# Designing an antibody against a DUF1569 domain-containing protein

The antibody Fv covers a mostly helical surface of its target, a DUF1569 domain-containing protein, where charged side chains mix with nonpolar patches and exposed backbone. All structures and outcomes here come from computer predictions of each variant's interface, not from measurements.

Target: MRNLFEAAAVEEVKRRIARLRPDSERLWGEMSPAQALAHLSAQFEMIAGRTFPPRSMPGRLFGRLAKSILMSEKPIRRNMPTDKELIVNDDRDFDTERQKLQGMIDCFAENGPAGCTKHPHSFLGPLTPEEWARLMYKHVDHHLQQFGV

Starting design: VH: EVQLQESGPSLVKPSQTLSLTCSVTGDSRSIFLWSWIRKFPGNKLEYMGYIDYVGVTNYHPSLKSRISITRDTSKNQYYLQLNSVTTEDTATYYCASGWMGVWGAGTTVTVSS VL: DIVLTQSPATLSVTPGDSVSLSCRASQSISTSLHWYQQKSHESPRLLIKYATSLVSGIPSRFSGSGSGTDFTLSINSVETEDFGMYFCQQNSDFPLTFGGGTKLEIK

In silico complex, binder last:
Amino acid sequence: MRNLFEAAAVEEVKRRIARLRPDSERLWGEMSPAQALAHLSAQFEMIAGRTFPPRSMPGRLFGRLAKSILMSEKPIRRNMPTDKELIVNDDRDFDTERQKLQGMIDCFAENGPAGCTKHPHSFLGPLTPEEWARLMYKHVDHHLQQFGV
Amino acid sequence: EVQLQESGPSLVKPSQTLSLTCSVTGDSRSIFLWSWIRKFPGNKLEYMGYIDYVGVTNYHPSLKSRISITRDTSKNQYYLQLNSVTTEDTATYYCASGWMGVWGAGTTVTVSS
Amino acid sequence: DIVLTQSPATLSVTPGDSVSLSCRASQSISTSLHWYQQKSHESPRLLIKYATSLVSGIPSRFSGSGSGTDFTLSINSVETEDFGMYFCQQNSDFPLTFGGGTKLEIK
Repeated sequence: MRNLFEAAAVEEVKRRIARLRPDSERLWGEMSPAQALAHLSAQFEMIAGRTFPPRSMPGRLFGRLAKSILMSEKPIRRNMPTDKELIVNDDRDFDTERQKLQGMIDCFAENGPAGCTKHPHSFLGPLTPEEWARLMYKHVDHHLQQFGV
Repeated sequence: EVQLQESGPSLVKPSQTLSLTCSVTGDSRSIFLWSWIRKFPGNKLEYMGYIDYVGVTNYHPSLKSRISITRDTSKNQYYLQLNSVTTEDTATYYCASGWMGVWGAGTTVTVSS
Repeated sequence: DIVLTQSPATLSVTPGDSVSLSCRASQSISTSLHWYQQKSHESPRLLIKYATSLVSGIPSRFSGSGSGTDFTLSINSVETEDFGMYFCQQNSDFPLTFGGGTKLEIK
């Protein structure tokens, strides 16, 4: 399973992000391309320890099961609920958000395991740096597939 | 492409504060973290700490009581302060960014009476 | 702090020789190990990311291997521009740390 502590995985997702367009056709969900980029950037900021979403009640009850499924080879299901703190509803500038996300991905890989938050994921609970790297690869891939890239 | 250049005094007396500036030129839009590293006589490298694009810092624990890394985003400059220096702080100081793949030229600082 | 021990401290070779430089970590760092070259009067240059990934623009005679605690930088057929210092660096745990370096010099 690929993760974002692998240089090849980083280059892969950056190339795919470079192919994304402001008008890319959405295959599922409600977010625009720019909103999806901003949503992913917010997740990288959380992992860098810049935000601390509280544990959700469903996460306390089902987070370990969901973590096991999420860390498997199975793709993230389409239209899965998003953490309320990570929802992006406003209009966003596409070029700005694309550049920001590519920089966030580089920053994540540059900081490595040492740069990962100690704060539990709001739904999944405590994650190791490797689990964060796998999760973020799957999330980036999920939203890129959402727009056919 | 991005270039980094360190500047500041080459000689600092013991007990004083060492202050260095990292000036960033070129296209830095994809760089979100800036580090300070020093190289002691004898070729030993020490990672001192970083500041990120929102101003969050993280410092080497052995320096935490003496170090400050700050920035002025309007000038695209990043600053290192190291308080209460001793001769053991004599080193070449580098700023770096982009996976530490882009380094400044380095500036040598001697701490001596 | 994670200690990185590089060996040998100095390696004397003739251009055309193939060499291997060792870096050992005091605890497992998986593949979070990076290699730098520093020539006299120059800044360090990143060669290898995450143990094995060659940086764009670095000659293919450089390669990296290893995981866990034992890592190797290999140079196949050393060229005259390759002489200098080589450092390993880890980002598995903070503070980030460097090895003590290996000097590659002409015999």

HC and LC denote the antibody's heavy and light chains, each numbered sequentially.

## Candidate 1: HC Y to S at position 53, LC S to T at position 53

Problem: What follows from small hydroxyl side chains in CDR-H2 and CDR-L2?

Solution: Predicted affinity falls sharply, and no reliable pose emerges. HC Y53 had hydrogen-bonded to target E45 and packed against E45 and M104, whereas LC S53 only grazed target A7. Losing the ring is therefore the likelier cause.

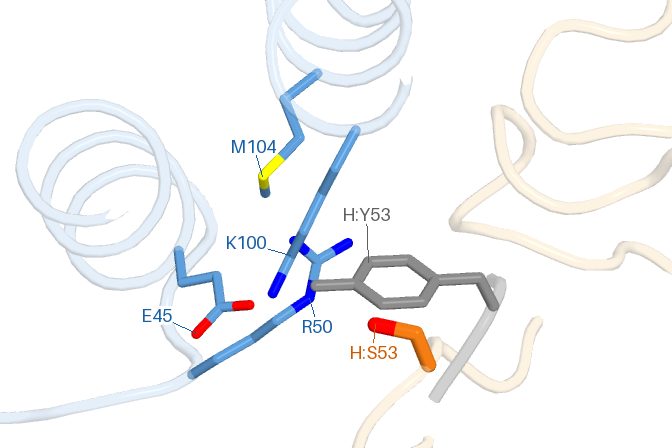
HC Y to S at position 53 beside target E45 and M104, with the old side chain gray, the new one orange and target residues blue. Throughout, dashed lines are the polar contacts of just the one model drawn; the description keeps to bonds found in a majority of the models.

## Candidate 2: HC D to Y at position 52, HC Y to E at position 53

Problem: What if ring and acid trade places in CDR-H2?

Solution: The candidate underperforms badly in silico and cannot be placed with confidence. HC D52 had no stable contact. Glutamate replaces the ring that touched target E45 and M104, and may repel E45, though the added bulk next door could also hurt.

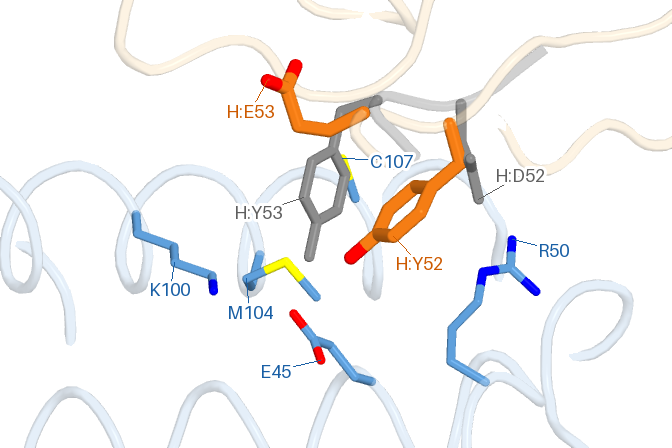
HC D to Y at position 52 and Y to E at position 53, near target E45, M104 and C107.

## Candidate 3: HC N to Y at position 58, LC D to S at position 93

Problem: How do an added ring and a removed charge fare?

Solution: Predicted affinity is about level, so neither change is kept. HC position 58 makes no lasting contact either way, and LC position 93 still only brushes target A114.

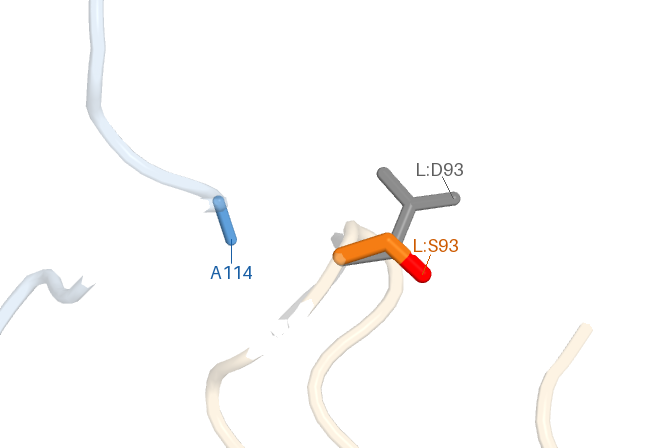
LC D to S at position 93, near target A114.

## Candidate 4: HC M to K at position 100, LC S to Y at position 92

Problem: What do lysine in CDR-H3 and tyrosine in CDR-L3 do?

Solution: Predicted affinity rises greatly, making this the best design so far. LC Y92 keeps serine's backbone hydrogen bond with target A114 and adds packing on P113; aromatic rings often sit well against proline. HC K100 loses methionine's backbone bond to target E110 and just reaches D106, though its charge may suit this acidic patch. Either change could drive the gain.

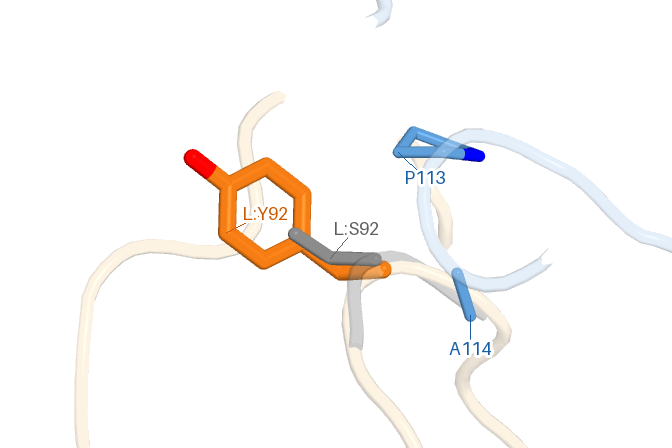
LC S to Y at position 92, beside target P113 and A114.

## Candidate 5: LC S to V at position 32, LC Y to M at position 50

Problem: How do nonpolar replacements in CDR-L1 and CDR-L2 compare?

Solution: This is expected to be a much weaker binder, with no dependable pose. LC Y50 had packed on target F5 and A109 and hydrogen-bonded to the A109 backbone. Methionine has neither ring nor hydroxyl, although valine might also crowd target P113, which LC S32 touched lightly.

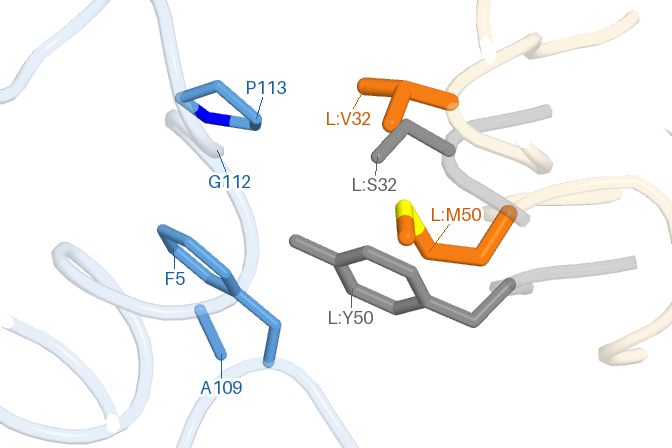
LC Y to M at position 50 and S to V at position 32, near target F5, A109 and P113.

## Candidate 6: LC Y to E at position 50, LC F to Y at position 94

Problem: What happens when one ring becomes an acid and another gains a hydroxyl?

Solution: The candidate underperforms in silico. LC E50 still meets target F5 but loses both packing and hydrogen bonding to A109. That loss probably outweighs LC Y94 extending its contact from target A114 to G115.

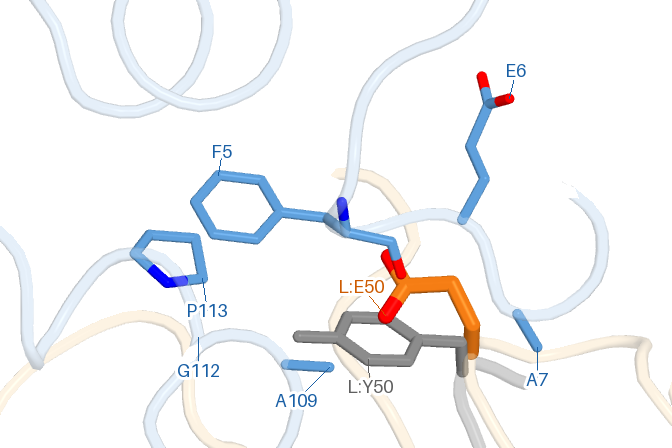
LC Y to E at position 50, near target F5 and A109.

## Candidate 7: HC L to H at position 33, HC V to F at position 54, HC G to I at position 98

Problem: What comes of changing each heavy-chain CDR at once?

Solution: Predicted affinity rises, and all three changes carry forward. HC H33 keeps leucine's packing on target E110 and adds hydrogen bonds to E110 and N111. HC F54 extends valine's contacts with target E45 and R50 to the nonpolar F44, A48 and M104. HC I98, like glycine, only skims target E110, so the first two changes seem the likelier contributors.

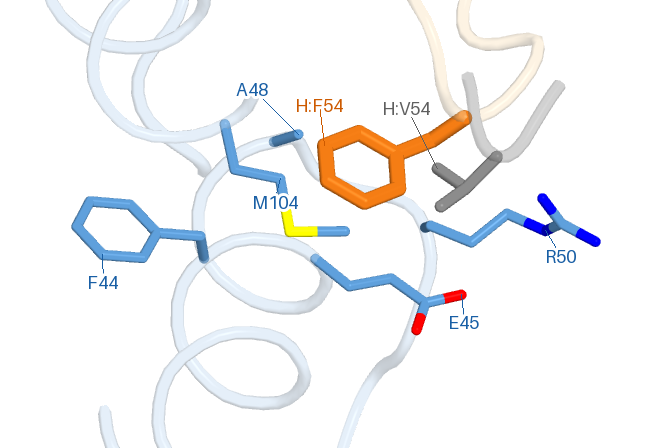
HC V to F at position 54, among target F44, E45, A48, R50 and M104.

## Candidate 8: HC Y to H at position 50, HC V to L at position 56, LC N to R at position 91

Problem: How does arginine in CDR-L3 fare alongside a reshaped CDR-H2?

Solution: Predicted affinity falls steeply, leaving the pose uncertain. LC N91 had packed on target G112 and bonded to the E110 and A114 backbone, where arginine may be too long. The changes also disturb HC Y50, which bonded to target N111, and HC V56, which touched target R50.

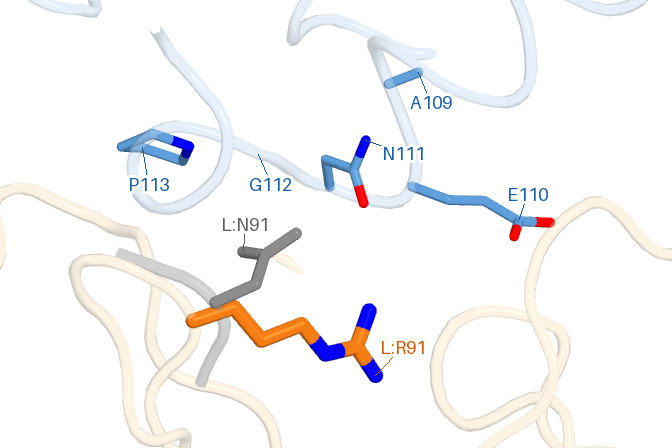
LC N to R at position 91, beside target E110, N111 and G112.

## Candidate 9: LC F to R at position 94, LC L to V at position 96

Problem: What about arginine and valine farther along CDR-L3?

Solution: The candidate roughly ties in silico and is not kept. LC R94 retains packing on target A114 and adds a hydrogen bond to its backbone, while LC V96 loses leucine's faint contact there. An extra bond need not bring a net gain.

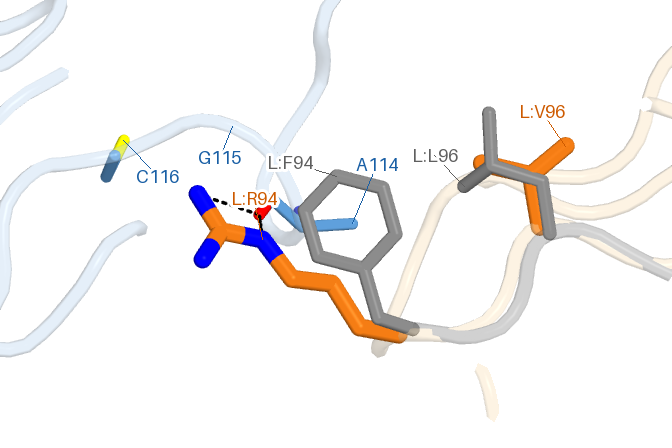
LC F to R at position 94 and L to V at position 96, near target A114 and G115.

## Candidate 10: HC Y to F at position 53, LC N to D at position 91

Problem: How much do two changes that largely preserve shape matter?

Solution: A far weaker binder is expected. LC D91 loses target G112 and the hydrogen bond to the E110 backbone, plausibly because aspartate cannot donate one as asparagine does. HC F53 also shifts, keeping target M104 but trading K100 for G103 and C107.

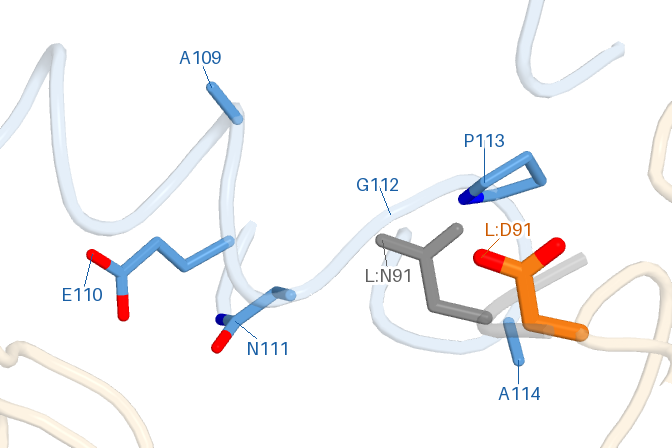
LC N to D at position 91, beside target E110, G112 and A114.

## Candidate 11: HC Y to P at position 53, LC S to Y at position 53

Problem: What if CDR-H2 gives up a tyrosine and CDR-L2 acquires one?

Solution: Predicted affinity hardly moves, and the best design so far stands. HC P53 loses target K100 but keeps M104, suggesting that nonpolar contact can suffice here. LC Y53 packs on target A7, A8 and E11, where serine only grazed A7, so a gain may also mask a loss.

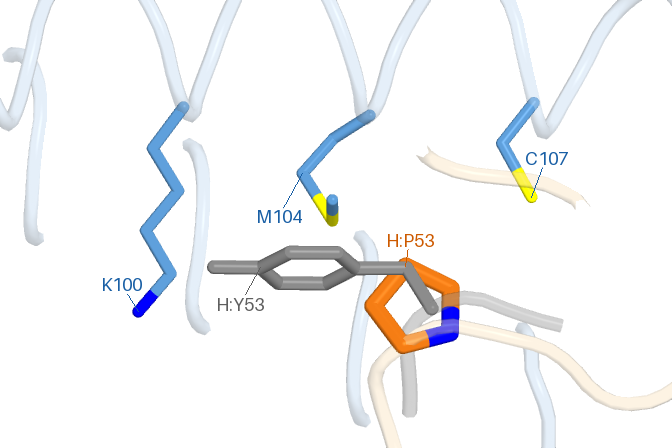
HC Y to P at position 53, near target K100 and M104.

## Candidate 12: HC V to D at position 56, LC Y to M at position 50, LC N to V at position 91

Problem: How does a heavy-chain acid combine with nonpolar light-chain replacements?

Solution: The candidate underperforms by a wide margin in silico. HC D56 turns packing on target R50 into a salt bridge, but LC M50 loses target F5 and A109, and LC V91 loses target G112 and the E110 backbone bond. The pose shifts, suggesting that the original light-chain residues help position the antibody.

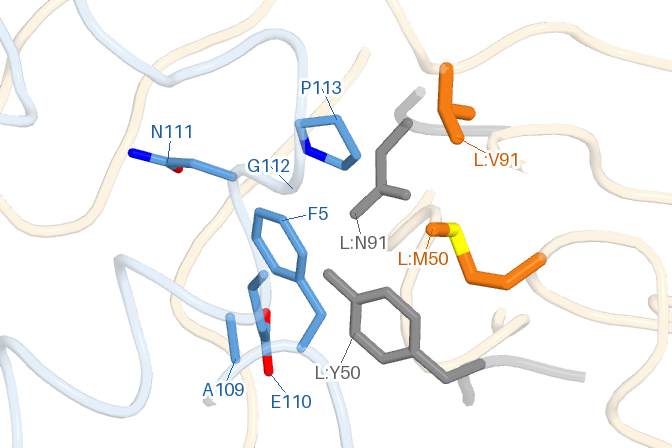
LC N to V at position 91 and Y to M at position 50, near target F5, A109 and E110.

## Candidate 13: HC D to V at position 52, LC F to G at position 94

Problem: What results from removing an acid and a ring?

Solution: This candidate outperforms the best design so far in silico and replaces it. HC V52 trades aspartate's packing on target C107 for a light touch on N111, and LC G94 retains little contact with target A114. HC Y53 regains its hydrogen bond to target E45, but other contacts disappear, so contacts alone do not explain the gain. Shedding a partly buried charge may help.

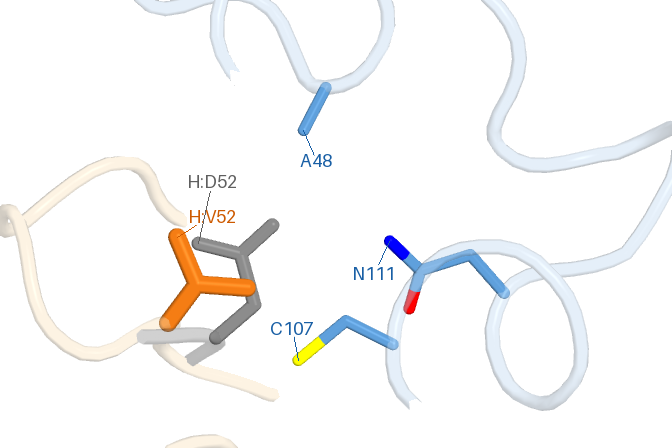
HC D to V at position 52, near target C107 and N111.

## Candidate 14: HC I to P at position 98, LC D to N at position 93

Problem: What do proline in CDR-H3 and an amide in CDR-L3 do?

Solution: Predicted affinity stays about the same, and neither change is kept. Before and after, HC position 98 only skims target E110, as LC position 93 does target A114.

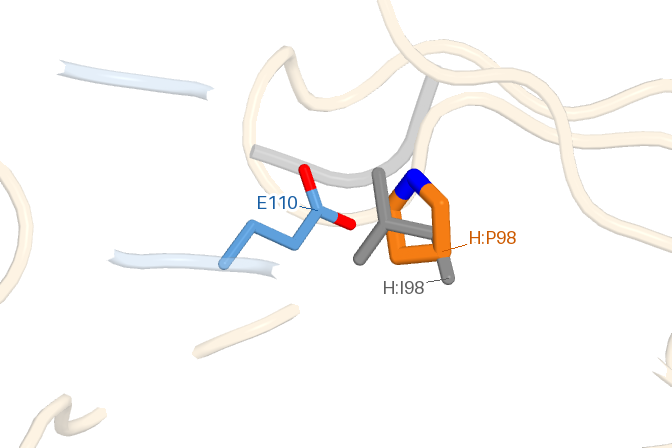
HC I to P at position 98, near target E110.

## The resulting design and what the target wants

Candidate 13 is the overall best, combining its changes with those of candidates 4 and 7. It is expected to be a much stronger binder than the starting design.

Final design: VH: EVQLQESGPSLVKPSQTLSLTCSVTGDSRSIFHWSWIRKFPGNKLEYMGYIVYFGVTNYHPSLKSRISITRDTSKNQYYLQLNSVTTEDTATYYCASIWKGVWGAGTTVTVSS VL: DIVLTQSPATLSVTPGDSVSLSCRASQSISTSLHWYQQKSHESPRLLIKYATSLVSGIPSRFSGSGSGTDFTLSINSVETEDFGMYFCQQNYDGPLTFGGGTKLEIK

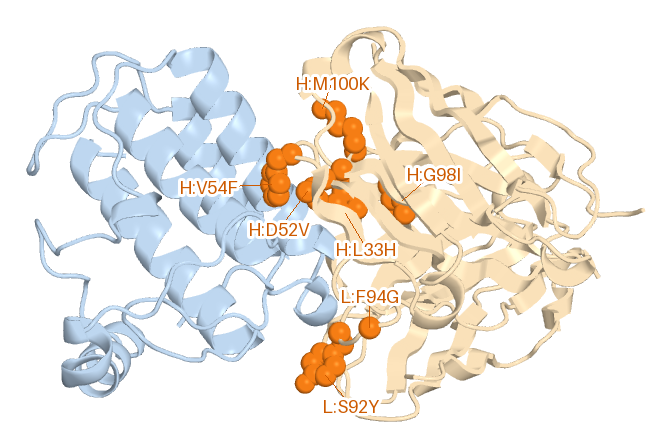
The whole final complex, with the target pale blue, the antibody pale orange and side chains that differ from the start as orange spheres.

The predictions favor a light chain that grips the target from A109 to A114: LC Y50 supplies a ring and hydroxyl, LC N91 a compact hydrogen-bond donor, and LC Y92 a ring against target P113.

On the heavy chain, they favor nonpolar packing from HC positions 53 and 54 around target M104, and a polar ring at HC position 33 bonding to target N111. HC F32, Y50 and W99 add aromatic packing, though their individual worth is untested.

Avoid replacing LC Y50 or N91, or putting serine or glutamate at HC position 53. LC positions 93 and 94 appear more forgiving. Because every candidate combines changes, these single-position preferences remain inferences.